# A nanobody against a RelE/ParE family toxin

A surface that mixes hydrocarbon, charge and exposed backbone poses a problem of matching. A binder must cover the nonpolar side chains while compensating the polar groups for the water it displaces. The site studied here is such a surface, formed by helices and a strand of a type II toxin-antitoxin RelE/ParE family toxin from Haliscomenobacteraceae.

Target, possibly one domain of the protein: MPTRHILITPAAQAGLTQARDYLNERRDGLGDEFINDFLDVVNPLLSFPDLYPPVRGKIRRGIVNRFRYIFTYIVQDDAIVIARVIHGRTNTEYY

Starting nanobody: DVQLQASGGGSVQAGGSLRLSCVASQNIFNFYSMGWYRQVPGSQRERVALILWNFIDPAGSVEGRFTISRDNAKNSIYLQMNNLKPEDSAVYYCRARFGKEYWGQGTQVTVSS

Here is the predicted structure of the unmutated complex.
């Protein structure tokens, strides 16, 4: 059996925490719904690591559509490495 | 389907400790989000702690008094509860999410003054 695991980097962990906290400030429990949606879009990568399109080199991008967050990841032999979790309307990549 | 069995609840005096266990019916490894929730009658379930692969996200309301952990070899997660207060009294549920959401039966925790 292929035995890839999900590895969430410190930057992605910070992004998840920021998203959860921001959404909870808007409505109780909304951040938990985001975490659930994130899990649902990431989990298929364990079976289909190339599911979401590349954006630069080995970096691929998935979308948490309901909340308009994106995440980036890299496929390694034994891991799916989640590198960033950011809001889709952030202009950080602009500069 | 995943079946979850929670245990370890009971009665304890304030300041005491309890350790809850939740055993899953199949291997728990990096494929599942697992966590603990609690509920008092008349209230919504409150998230207590969550493990999402290598990310641990405890609820702020317990302020570091509770620690979630995982033992993949035993298909189990645990909740170590220290410095218990009467307001921690509730039914505690373990939860797993893998496409579907699965809940255990719950285990009662009662903390007396």
């Amino acid at each position: 059996m292929p035995t890839r695991h999900i590895l969430i980097t410190p930057a992605a962990q910070a992004g998840l925490t920021q998203a959860r906290d921001y959404l909870n400030e808007r409505r109780d429990g909304l951040g938990d719904e985001f975490i659930n949606d994130f899990l649902d879009v990431v989990n298929p990568l364990l079976s289909f690591p190339d599911l979401y399109p590349p954006v630069r080199g080995k970096i691929r991008r998935g979308i948490v559509n309901r909340f308009r967050y994106i995440f980036t990841y890299i496929v390694q032999d034994d891991a799916i490495v989640i590198a960033r979790v950011i809001h889709g309307r952030t202009n950080t990549e602009y500069y | 389907d995943v079946q979850l069995q929670a245990s370890g609840g009971g009665s304890v005096q304030a300041g005491g400790s309890l350790r809850l266990s939740c055993v899953a019916s199949q291997n728990i490894f990096n494929f599942y989000s697992m966590g603990w929730y609690r509920q008092v009658p008349g209230s919504q379930r409150e998230r207590v702690a969550l493990i999402l692969w290598n990310f641990i996200d405890p609820a702020g309301s317990v302020e570091g008094r509770f620690t979630i952990s995982r033992d993949n070899a035993k298909n189990s997660i645990y909740l170590q509860m220290n410095n218990l207060k009467p307001e921690d009294s509730a039914v505690y549920y373990c939860r797993a999410r893998f496409g579907k959401e699965y809940w255990g039966q719950g285990t009662q925790v009662t903390v007396s003054s």

All structures and outcomes came from comparing computed models, and none was measured. Numbering is sequential along each chain and follows no antibody scheme.

At the start, the binder's CDR2 loop supplied the nonpolar packing through L52, W53 and F55. Framework R47 formed a salt bridge with target D32, although it lay near the like charge of target R20. In CDR3, R95 and R97 met target N36 and D40. Each round mutated the running best and was judged against it.

## Round 1: N54Q+D57E

N54Q+D57E was predicted to diminish binding. In CDR2, N54 had packed against target I8 and hydrogen-bonded to its backbone, while D57 paired with target R20. The variant could not be placed reliably. Each mutation kept the functional group but added a methylene, suggesting that reach mattered at one or both positions.

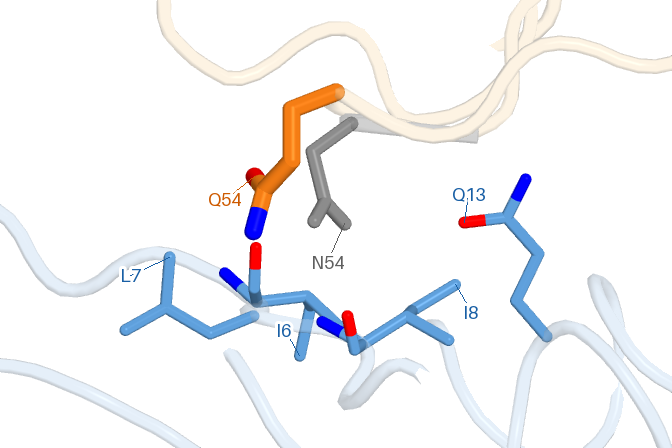
N54Q beside target I6, L7, I8 and Q13, with the old side chain gray, the new one orange and target residues blue. These views use one predicted model apiece and draw its polar contacts as dashes; the description keeps to bonds found in a majority of the models.

## Round 2: D57G

With D57G alone, predicted affinity fell. Glycine removed the carboxylate that had paired with target R20, and no dependable pose emerged. The salt bridge probably helped anchor CDR2, though glycine's flexibility may also have unsettled the loop.

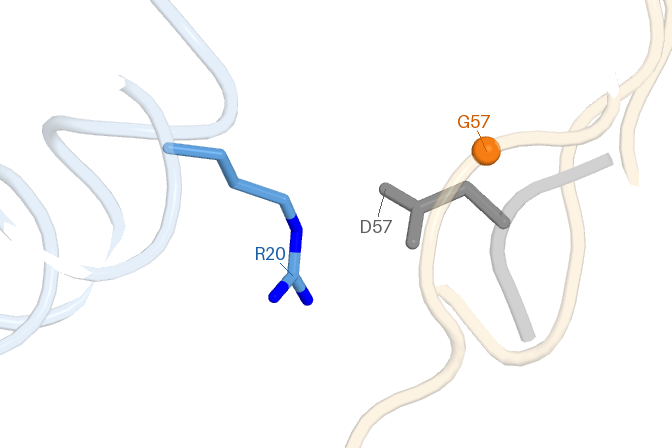
D57G beside target R20.

## Round 3: L50V+R95V+F98V

The L50V+R95V+F98V variant was less likely to bind, by the model. L50 in CDR2 had only grazed target I35, and F98 in CDR3 had no lasting contact, but R95 had hydrogen-bonded to target N36. Valine cannot replace that bond, making R95V a plausible cause, although the changes were not separated and the pose was uncertain.

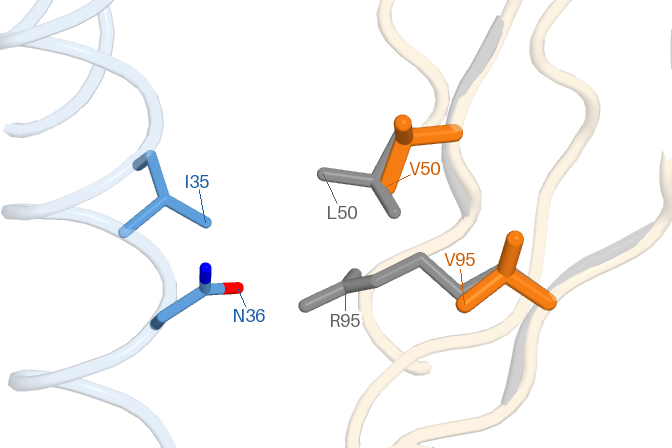
R95V and L50V near target I35 and N36, with the variant overlaid on the earlier pose.

## Round 4: F55H+R95K

F55H+R95K was predicted to bind more weakly. F55 had rested on target Q13 and L16, and histidine offered a smaller, more polar ring. Lysine kept the charge of R95 but lacked the guanidinium group suited to bonding with target N36. With no settled pose, either loss could have been responsible.

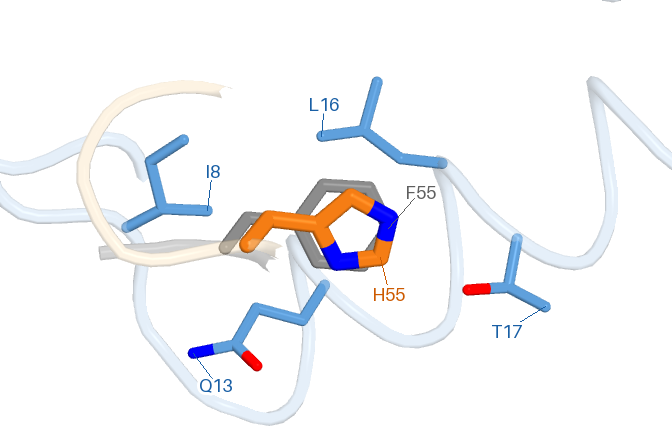
F55H with target I8, Q13, L16 and T17.

## Round 5: S33T+L52P+F98Y

S33T+L52P+F98Y lowered predicted affinity and left the binding mode unresolved. S33 in CDR1 had brushed target L39 and F98 had no regular partner, whereas L52 had packed against target I35 and L39. Proline shortens the side chain and constrains the backbone, so L52P was the most obvious suspect.

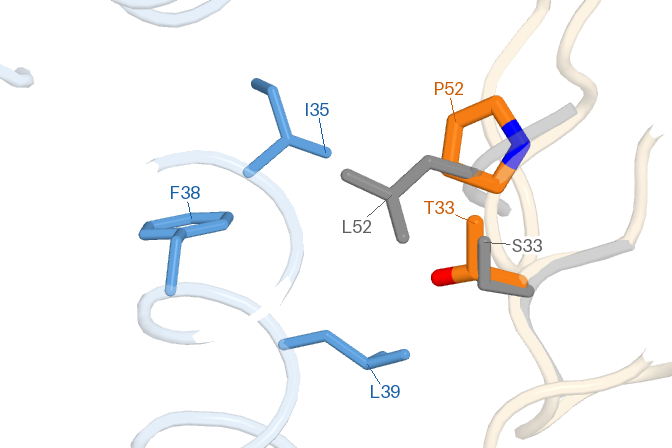
L52P and S33T near target I35, F38 and L39, with the variant superimposed on the earlier pose.

## Round 6: R97H

R97H was predicted to weaken binding. This CDR3 arginine had lain against target N36 and formed a salt bridge with target D40. The variant found no clear placement, probably because histidine, shorter and mostly neutral, could not sustain the ion pair. The starting design remained the running best.

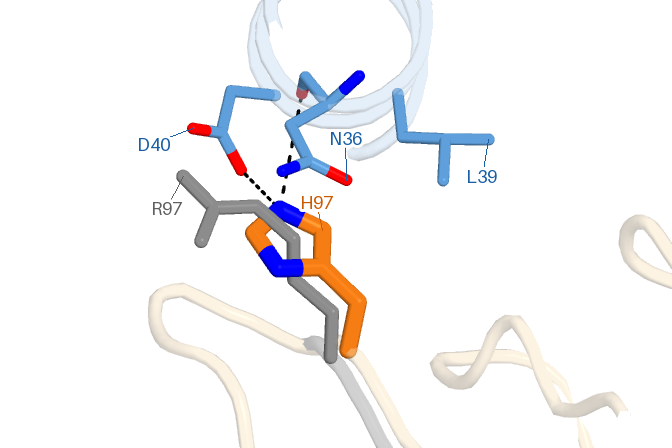
R97H with target N36, L39 and D40.

## Round 7: F29L+W53Y+F55W

F29L+W53Y+F55W was predicted to boost binding and became the running best. Position 29 in CDR1 made no consistent contact before or after. Y53 kept the tryptophan's packing on target I6, I8, L39 and V42, while W55 retained target Q13 and L16 and also reached I35. The larger ring may have covered this nonpolar patch better, but no mutation was isolated.

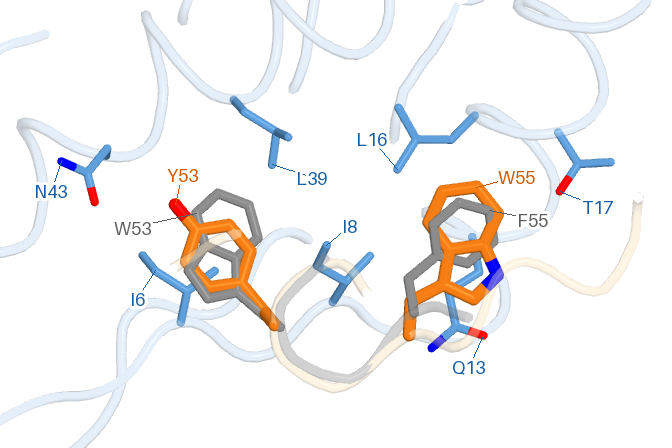
W53Y and F55W among target I6, I8, Q13, L16, T17, L39 and N43.

## Round 8: Y32L+Y53N

Predicted affinity fell with Y32L+Y53N. In CDR1, L32 kept the tyrosine's packing on target L39 and N43 and added I6, but lost a hydrogen bond to target D40. N53 touched target I6 and bonded to its backbone, yet gave up I8, L39 and V42. Elsewhere, binder L52 gained target I8, and binder R97 shifted its packing from target N36 to L39. The new contacts apparently did not repay the loss of the aromatic rings.

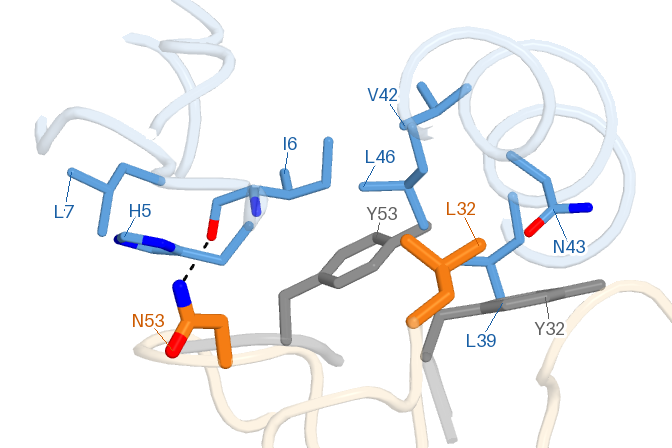
Y53N and Y32L with target H5, I6, L7, L39, V42, N43 and L46.

## Round 9: N30S

The N30S variant was more likely to bind, by the model, and was carried forward. Neither asparagine nor serine at this CDR1 position held a steady contact with the target, so the contacts did not explain the gain.

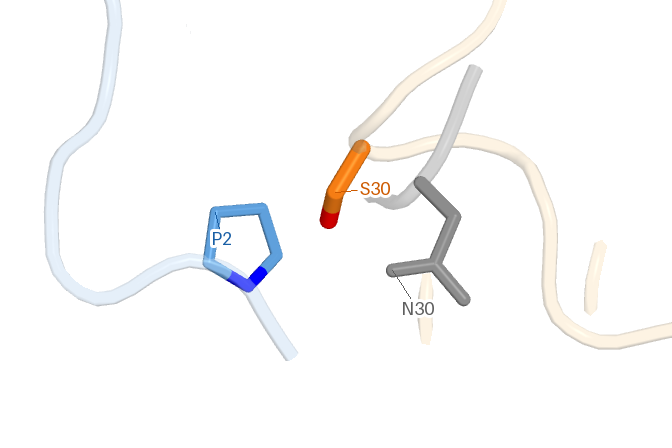
N30S near target P2.

## Round 10: W55L+F98Y+G99S

W55L+F98Y+G99S was predicted to diminish binding sharply, and no reliable pose remained. In the running best, W55 spanned target Q13, L16, T17 and I35. In CDR3, F98 now touched target N43 and G99 skimmed D40. Leucine is hydrophobic but lacks the indole's broad face, a likely cost, though the CDR3 changes may have contributed.

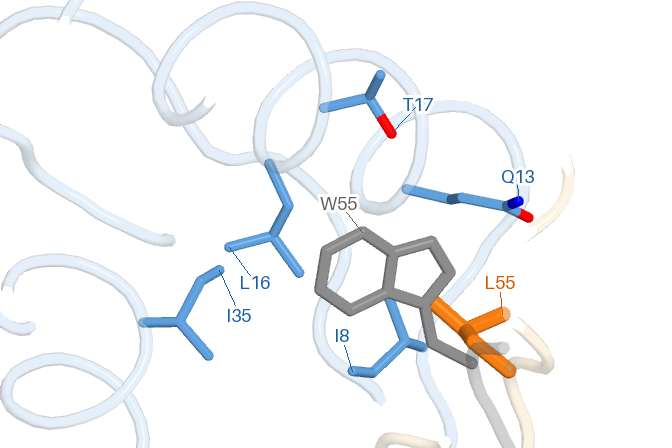
W55L with target I8, Q13, L16, T17 and I35.

## Round 11: S33Y+N54F

For S33Y+N54F, predicted affinity fell steeply. S33 had sat at the edge of target L39, while N54 lay against target L7 and I8 and bonded to the I8 backbone. Phenylalanine's side chain cannot make that bond, and either new ring might have crowded the interface. The model could not position the variant with any certainty.

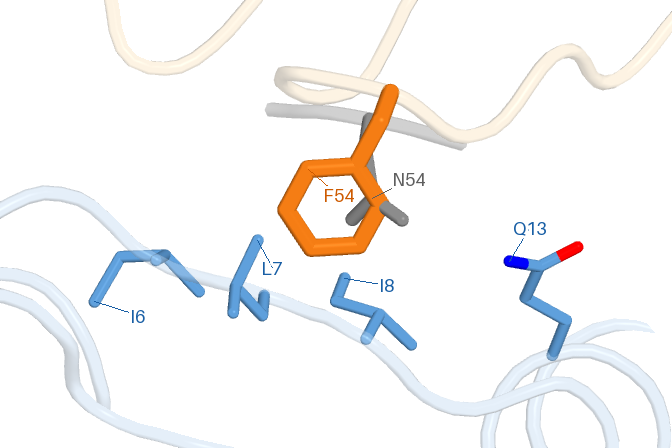
N54F beside target I6, L7, I8 and Q13.

## Round 12: F31L+Y53T

F31L+Y53T was predicted to bind far more weakly, with no convincing pose. F31 in CDR1 had made only glancing contact with target N43. Y53 had packed on target I6, I8, L39 and V42 and now also hydrogen-bonded to N43. Threonine keeps a hydroxyl but has neither the ring nor the reach, which probably mattered more than the change at 31.

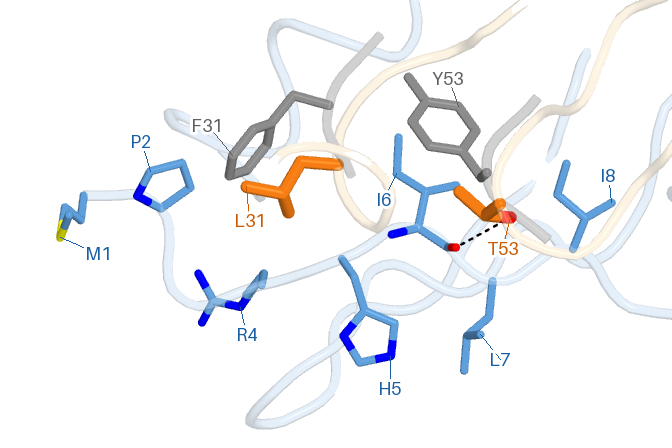
Y53T and F31L with target M1, P2, R4, H5, I6, L7 and I8.

## Round 13: F98K

F98K reduced predicted affinity. The phenylalanine had packed against target N43, whereas lysine found no stable partner. The lost contact may have mattered, as may an extra positive charge beside binder R97.

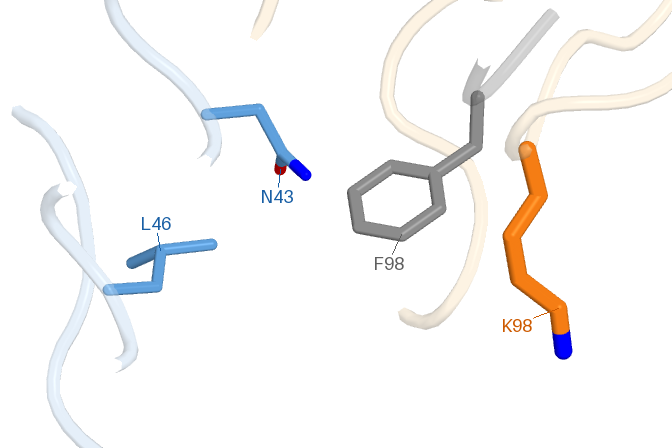
F98K near target N43 and L46.

## Round 14: Y32S+L52M

Y32S+L52M was predicted to bind more tightly and became the running best. Binder Y32 had by now lost its regular contacts, and serine lightly touched target L39. M52 kept the leucine's packing on target F38 and L39 and added I35, while binder W55 lost target T17. Flexible methionine may have fitted the helix better, or the smaller serine may have eased the approach.

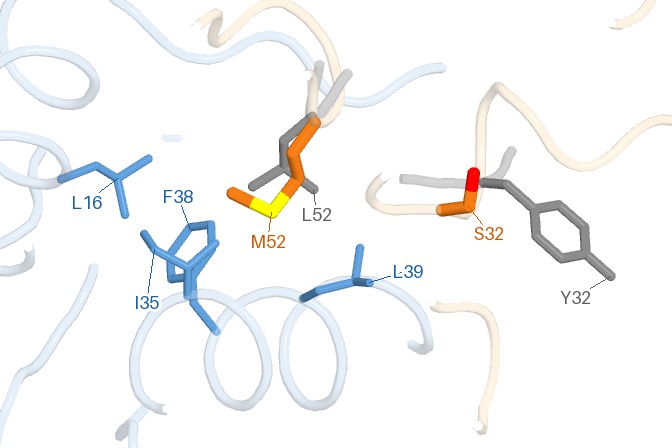
L52M and Y32S with target L16, I35, F38 and L39.

## Round 15: F98N

Predicted affinity rose with F98N, which was kept. In this background, neither phenylalanine nor asparagine at 98 contacted the target consistently. Binder R47 gained packing against target R20, but the contacts offered no direct explanation. Because the background had changed, this was not a clean comparison with F98K.

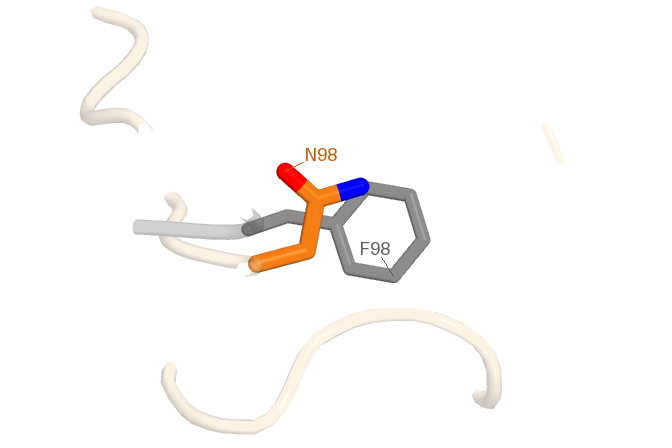
F98N, with no target residue close enough to be drawn.

## Round 16: Y53R

The Y53R variant was much less likely to bind, by the model. Tyrosine had packed on target I6 and L39 and hydrogen-bonded to N43, and arginine yielded no trustworthy pose. Placing a charge among these nonpolar residues probably carried a heavy desolvation cost. Together with the asparagine and threonine variants, this pointed to a preference for an aromatic ring.

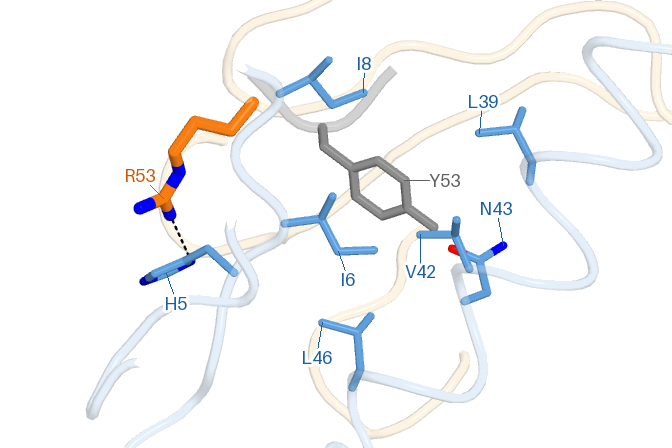
Y53R among target H5, I6, I8, L39, V42, N43 and L46.

## Round 17: S32D+W55R

S32D+W55R was predicted to diminish binding greatly, leaving the pose undetermined. Binder S32 had settled against target L39 and N43, and W55 against target I8, Q13 and L16. Both mutations brought charge to partly nonpolar surfaces, and the aspartate may also have been repelled by nearby target D40. Their effects could not be separated.

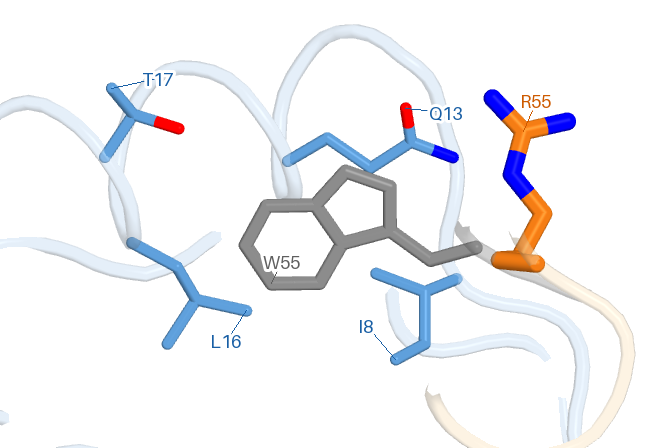
W55R near target I8, Q13, L16 and T17, with the variant placed on the earlier pose.

## The final design

The best design overall was that of round 15, carrying F29L+N30S+Y32S+L52M+W53Y+F55W+F98N. It was predicted to bind far more tightly than the start, with a well-defined modelled interface.

Final nanobody: DVQLQASGGGSVQAGGSLRLSCVASQNILSFSSMGWYRQVPGSQRERVALIMYNWIDPAGSVEGRFTISRDNAKNSIYLQMNNLKPEDSAVYYCRARNGKEYWGQGTQVTVSS

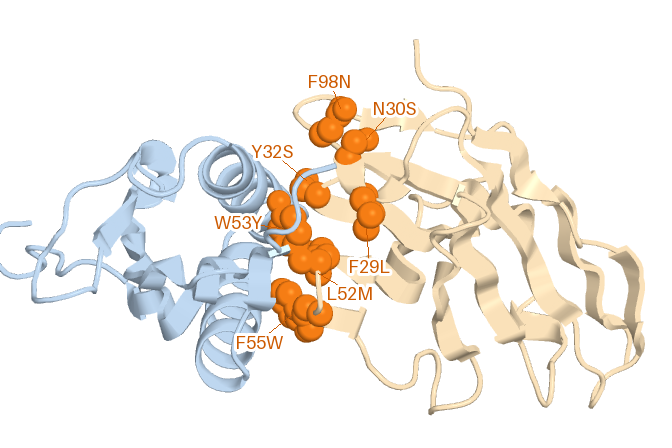
The whole final complex, with the target pale blue, the binder pale orange and side chains that differ from the start as orange spheres.

## What this target wants from a binder

The predictions favor a nonpolar, aromatic core in CDR2. Binder M52 and Y53 cover target L39, with the tyrosine also reaching I6 and bonding to N43, while binder W55 covers target I8, Q13 and L16. Beside them, a short amide at binder 54 meets the target's I8 backbone.

Around this core, the models favor complementary charges: binder D57 for target R20, R97 for target D40, and R47 for target D32, although R47 was never varied. Binder R95 and E101 hydrogen-bond to target N36. At the periphery, small neutral polar residues suit binder positions 30, 32 and 98, for reasons the contacts leave unclear.

Single mutations argue against arginine at binder 53, glycine at 57, histidine at 97 and lysine at 98. Combined mutations suggest, less firmly, avoiding proline at 52, loss of the ring at 53, a longer or bulkier residue at 54, a smaller or charged one at 55, and replacement of R95.